# Minibinder variants against a polyhydroxyalkanoic acid system protein

The target is a polyhydroxyalkanoic acid system protein from Pseudomonadota.

Target sequence: MSDIHARKTHNLTLEEAKQTAQKLADQLQKEFQLDSQWQGNTLNFTRSGVKGKLDVTDKDVTVDISLGFMLKAFKGKIQAEIDKNIDKMFA

Starting binder sequence: SREEKIKKLKNLISSAKNTKSALEKGKDINTILVKLIFLLREADQVGVSAKFVGDGYKKAVKLGKISRKALIKHLDKFIDKIISKAEKALKKLQ

A model of the two together, with the target as the first chain:
Amino acid sequence: MSDIHARKTHNLTLEEAKQTAQKLADQLQKEFQLDSQWQGNTLNFTRSGVKGKLDVTDKDVTVDISLGFMLKAFKGKIQAEIDKNIDKMFA
Amino acid sequence: SREEKIKKLKNLISSAKNTKSALEKGKDINTILVKLIFLLREADQVGVSAKFVGDGYKKAVKLGKISRKALIKHLDKFIDKIISKAEKALKKLQ
Repeated sequence: MSDIHARKTHNLTLEEAKQTAQKLADQLQKEFQLDSQWQGNTLNFTRSGVKGKLDVTDKDVTVDISLGFMLKAFKGKIQAEIDKNIDKMFA
Repeated sequence: SREEKIKKLKNLISSAKNTKSALEKGKDINTILVKLIFLLREADQVGVSAKFVGDGYKKAVKLGKISRKALIKHLDKFIDKIISKAEKALKKLQ
């Protein structure tokens, strides 16, 4: 079970949703230097102490993030930020 | 290897400067703290003063419960120290 989970339905095509996910990946690289890599319709994120993925379908987007020990203390705050960004970008 | 450590130290310095810029620009404190956690883990991985990093983290947690202003002052100084220690370590390898 992941530490952070978010799901949002969207009205985008699969391609549009993947383009939106790539924009999020670019922001995360700029802000947090998270490396990302596509694996089919899943965008995987890594940096030391964090593993995450964003699964894209033609109906929804799902985020799952596993946090290293020190980051678990910020779980609630990270969850809120992820929810905010997903709602904003996949509106 | 020595080349891998140099690369990791350069990346650590770059990340620390990014975090300090975010602090100076008044970005959300939660964003700053997440960035700091990445720095602490990465500094520990390259052996940049693990005790200093641990002590600085403990102080940040304590100050965060008391005063946002005091936390910000501590983080500013703490990040500068991380940069200084990383730069000294890099010089020794070059």

All structures and binding outcomes here are computed predictions, so experiments might show something different.

## Helix 2 and its flanks

In the starting design, the initial reference, binder Q45 on helix 2 grazes target S48, while K51 on helix 3 has no stable contact. What is the expected binding outcome of Q45R+K51N?

Result: Probably diminished binding, so the reference stays. The mutant cannot be placed reliably on the target, and the sparse original contacts do not explain why.

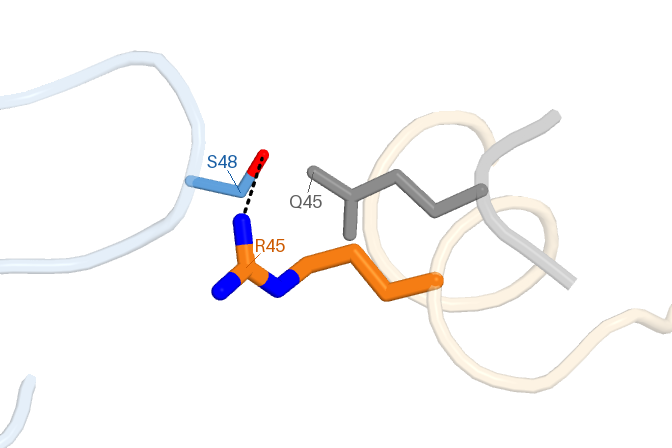
Q45R beside target S48, with the old side chain gray, the new one orange and target residues blue. Throughout, dashed lines are the polar contacts of just the one model drawn; the text goes by what most predictions agree on, which may be fewer bonds.

On helix 2, binder T31 rests against target E31 and F32, and binder V34 also meets F32. Where does T31E+V34A land relative to the reference?

Result: Below it in predicted binding, with no dependable pose. Glutamate may repel target E31, and alanine may cover F32 less well.

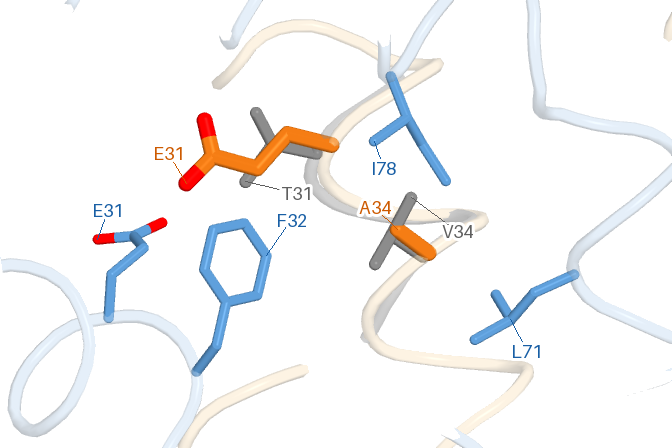
T31E+V34A laid onto the reference pose, with target E31, F32, L71 and I78.

T31D alone changes that same threonine beside target E31 and F32. How would you rate its effect on binding?

Result: Harmful, most likely, and no clear binding mode is predicted. An acid probably sits poorly next to a glutamate and an aromatic ring.

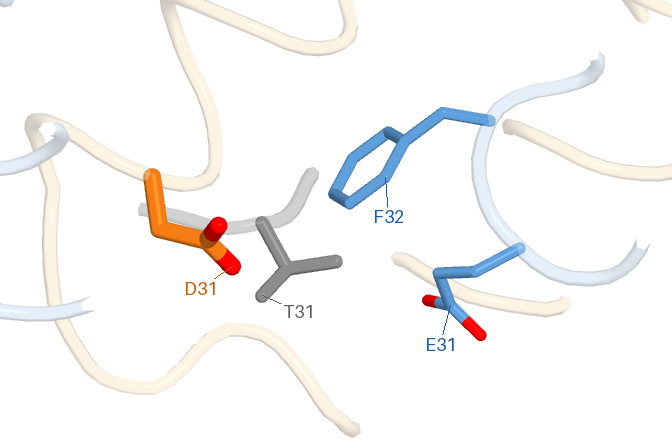
T31D laid onto the reference pose, with target E31 and F32.

Binder L40 on helix 2 lies against target M70, while V61 on helix 3 has no lasting contact. What is the expected outcome of L40I+V61I?

Result: Probably improved binding, and this mutant becomes the reference. I40 keeps the M70 contact, and I61 still has no steady partner. Elsewhere, binder D28 gains a salt bridge to target K77, and binder E42 settles against target R47. The isoleucines may adjust how the helices sit, though neither can be credited alone.

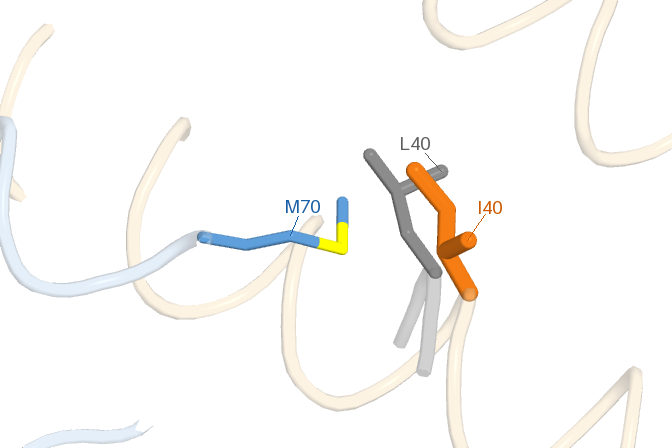
L40I beside target M70.

## Helix 1 and the contact with target F74

Binder N18 on helix 1 brushes target K30, E31 and Q33, and binder L33 on helix 2 leans on target F74. Where does N18Q+L33V land?

Result: Far below the reference in the prediction, with no reliable placement. Valine may be too short to reach F74, but N18Q could also contribute.

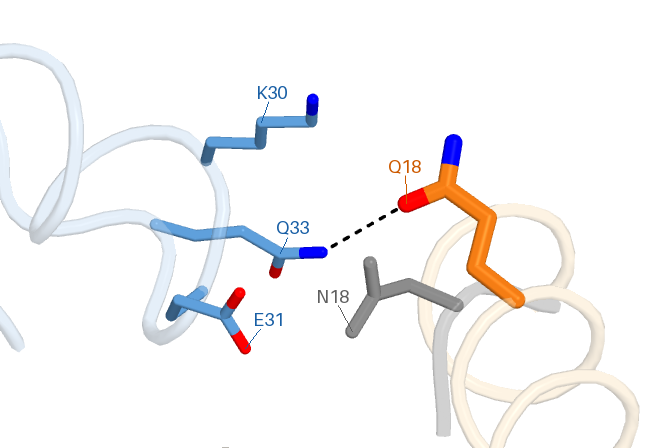
N18Q near target K30, E31 and Q33.

Binder S15 on helix 1 hydrogen-bonds to target R47, and binder L33 touches target F74. How would you rate S15Y+L33I?

Result: Most likely harmful to predicted binding. Y15 trades the hydrogen bond for contact with target F32 and Q33, while I33 still meets F74. Binder T31 and F38 gain packing, but the D28 salt bridge disappears, as do contacts from binder N30 to target F74 and binder V34 to target L71. These losses may outweigh the gains.

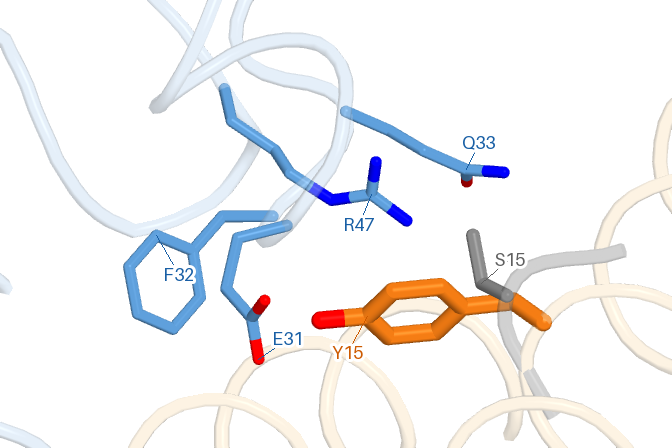
S15Y with target E31, F32, Q33 and R47.

## Along the binding face of helix 2

Binder F38 nestles among target R47, S48, V50 and L71, and binder I40 touches target M70. What binding outcome is expected for F38S+I40E?

Result: Probably greatly diminished binding, without a dependable pose. A small polar group and a charge replace hydrophobic side chains, which plausibly leaves this largely nonpolar patch poorly covered.

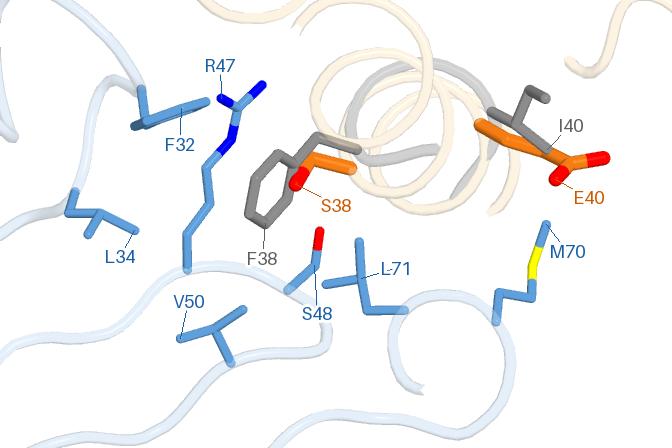
F38S+I40E laid onto the reference pose, with target F32, L34, R47, S48, V50, M70 and L71.

Binder R41 lies against target loop residues S48 and G49. Binder E42 forms a salt bridge with target R47 and a hydrogen bond with S48, packing against both. Where does R41P+E42A land?

Result: Far below the reference in predicted binding, and the complex is uncertain. Alanine cannot make the polar links of E42, a possible cause, though this mutant does not separate the swaps.

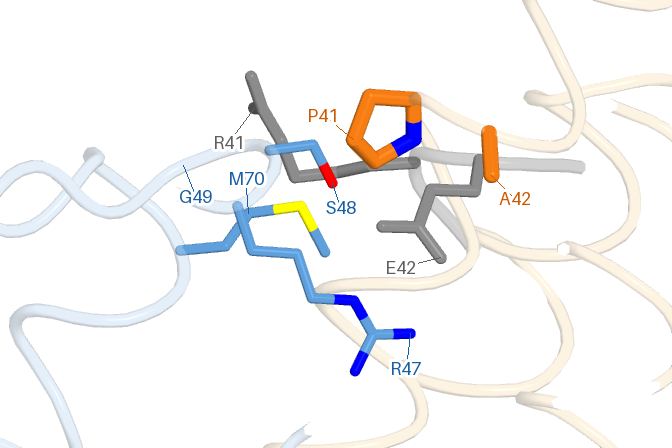
R41P+E42A laid onto the reference pose, with target R47, S48, G49 and M70.

Binder T31 now touches target F32, while K69 on helix 4 has no regular target partner. How would you rate T31A+K69E?

Result: Very harmful, most likely, with no clear pose predicted. Trimming threonine may loosen the fit against F32, and the charge reversal could act indirectly.

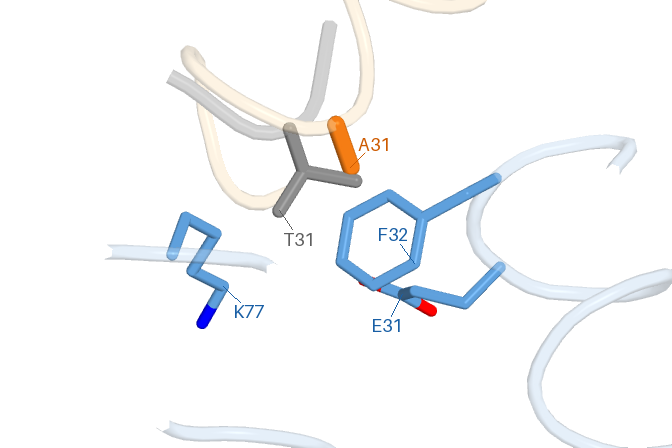
T31A with target E31, F32 and K77.

Binder R41 contacts target S48 and G49, and binder Q45 only skims S48. What is the expected outcome of R41P+Q45Y?

Result: Probably greatly improved binding. This mutant becomes the reference, retaining L40I+V61I. P41 touches target S48, G49 and now L71, while Y45 makes no stable contact. The binder shifts: its D28 exchanges target K77 for K84 as a salt-bridge partner, also nearing the like-charged E81. Binder N30 leaves target F74 to hydrogen-bond with K77, and binder S15 loses its bond to R47.

Proline often bends a helix and may help reseat this one, although Y45 could contribute. Since R41P+E42A fares so differently, the accompanying swap appears to matter.

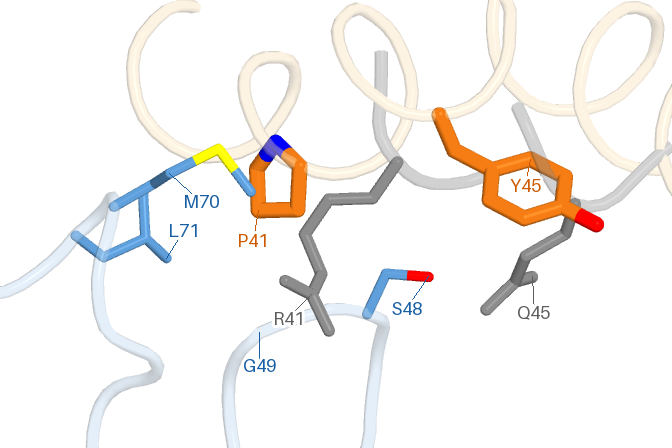
R41P+Q45Y with target S48, G49, M70 and L71.

## The surface around target F32 and I78

In the shifted pose, binder F38 contacts target F32, R47, V50, L71 and I78, and its backbone hydrogen-bonds to R47. Farther along helix 2, D44 meets target M70. Where does F38V+D44L land?

Result: Far below the reference in predicted binding, with no trustworthy pose. Valine probably cannot fill the space left by the ring, though the role of D44L is unresolved.

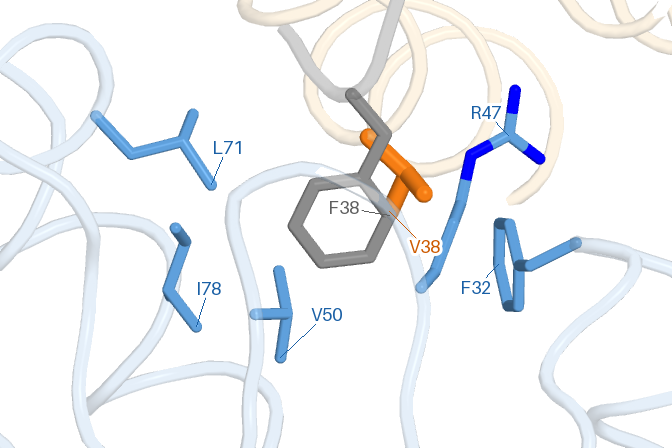
F38V with target F32, R47, V50, L71 and I78.

Binder V34 sits against target F32, K77 and E81, a helical turn from binder F38 in its mostly hydrophobic site. How would you rate V34Q+F38A?

Result: Most likely very harmful, with no reliable complex predicted. Removing the ring while adding a polar amide nearby may disrupt the nonpolar center of the interface.

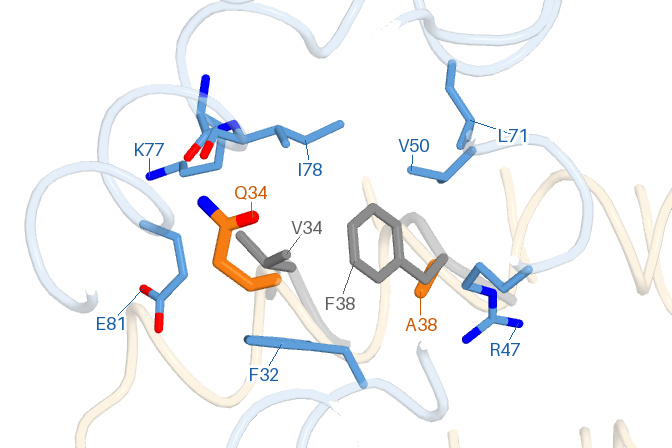
V34Q+F38A laid onto the reference pose, with target F32, R47, V50, L71, K77, I78 and E81.

On helix 2, binder K35 lies along target E31 and F32, forming a salt bridge with E31 and a hydrogen bond to its backbone. Binder I37 touches target F74, K77 and I78. What is expected of K35R+I37W?

Result: Probably much weaker binding, and the modelled placement is uncertain. Tryptophan may crowd the target helix, while arginine keeps the charge but perhaps not the fit of lysine.

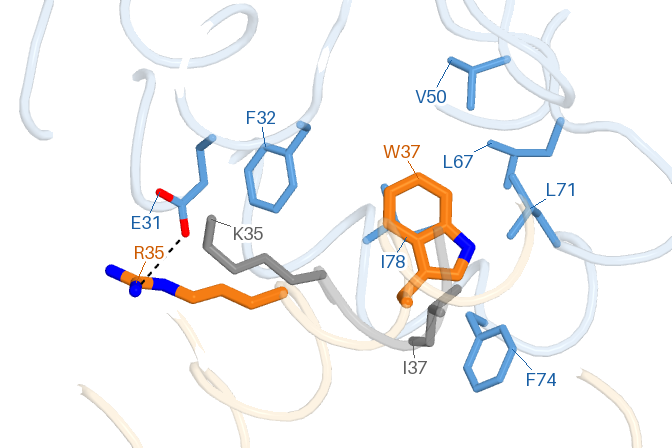
K35R+I37W with target E31, F32, V50, L67, L71, F74 and I78.

Binder T31 now rests on target F32 and E81 and hydrogen-bonds to E81 and K84. Binder D44 touches target M70. Where does T31Y+D44I land?

Result: Far below the reference in the prediction, without a clear pose. Tyrosine may be too large for a site suited to a small, neutral hydroxyl-bearing residue. Both mutants with a hydrophobic replacement for D44 fare badly, so that swap may also matter.

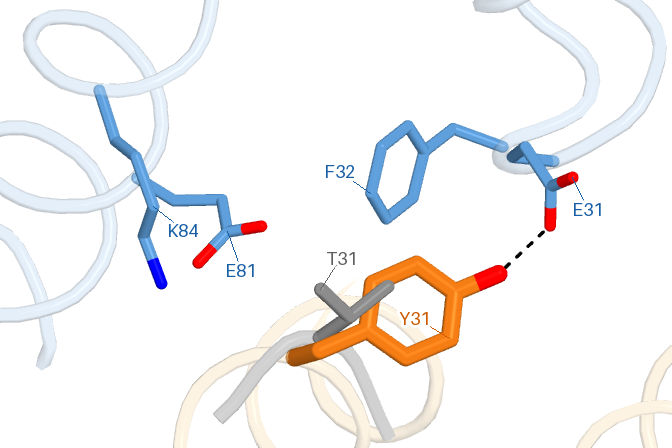
T31Y with target E31, F32, E81 and K84.

K35Y alone replaces the binder lysine that pairs with target E31 and lies against F32. How would you rate it?

Result: Very harmful to predicted binding, most likely, and no dependable pose emerges. Tyrosine cannot form the salt bridge, and its ring may fit poorly where a slender, flexible chain lies.

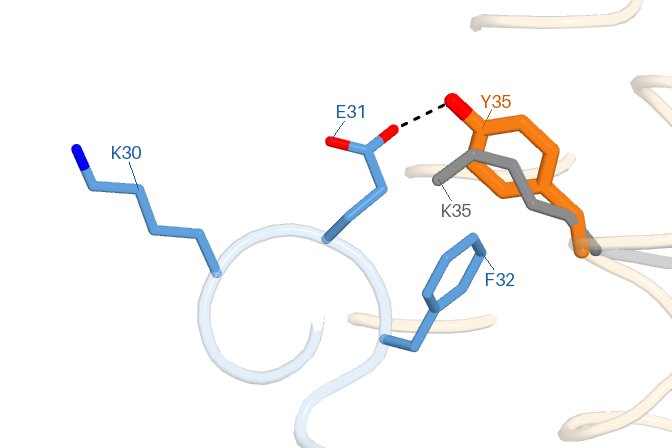
K35Y with target K30, E31 and F32.

## Helix 3 opposite target F74

Binder Y57 on helix 3 rests against target F74. What is the expected binding outcome of Y57I?

Result: Probably improved binding, making this mutant the reference. I57 keeps the F74 contact. Binder N30 replaces its earlier hydrogen bond to target K77 with bonds to the K77 backbone and E81. Binder T31 gains contact with target E31, while binder E42 loses its packing against S48. The smaller hydrophobic side chain may let the binder settle more comfortably around F74.

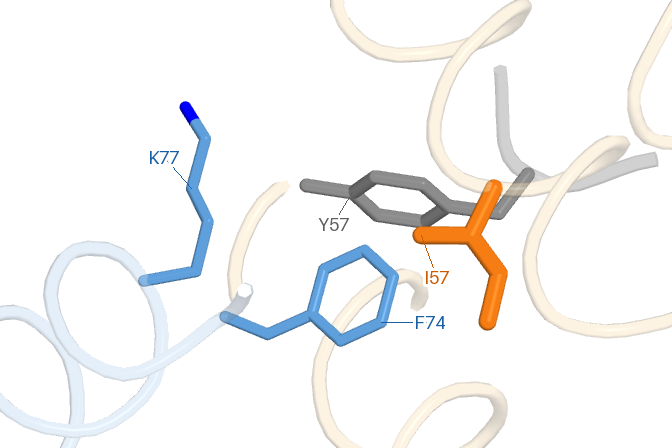
Y57I with target F74 and K77.

## What the target wants from a binder

The best design overall carries L40I+R41P+Q45Y+Y57I+V61I. It ranks far above the start in predicted binding, and its interface is modelled with confidence.

Final binder sequence: SREEKIKKLKNLISSAKNTKSALEKGKDINTILVKLIFLIPEADYVGVSAKFVGDGIKKAIKLGKISRKALIKHLDKFIDKIISKAEKALKKLQ

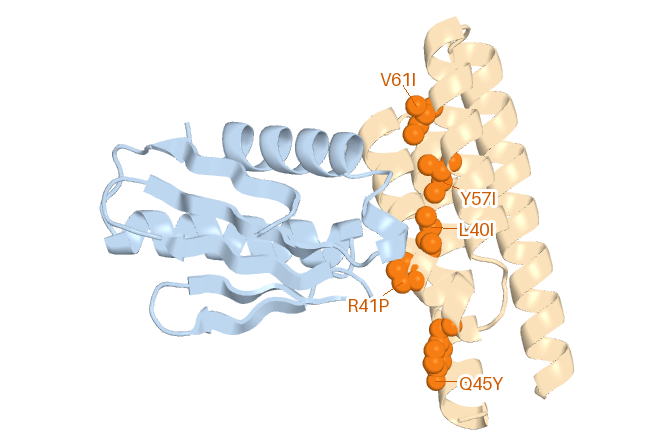
The final complex, with the target pale blue, the binder pale orange and side chains that differ from the start as orange spheres.

The predictions favor a hydrophobic face on binder helix 2. The aromatic F38 reaches target F32, V50, L71 and I78, flanked by the branched aliphatic V34, I37 and I40. From helix 3, binder I57, K58 and I61 cover target F74, with isoleucine preferred to tyrosine at 57. Near target S48 and L71, binder P41 is favored in combination with Y45 and with E42 retained.

Around this center, the favored design keeps binder K35 paired with target E31, a small T31 bonding to target E81 and K84, and polar links from binder D28 and N30 to that same target helix.

Single swaps argue against aspartate at binder position 31 and tyrosine at 35. With less certainty, because the swaps come in pairs, the predictions also disfavor shrinking F38, enlarging I37, placing an acid at 40, removing the acid at 42 or 44, and the other tested replacements of T31, L33 and V34.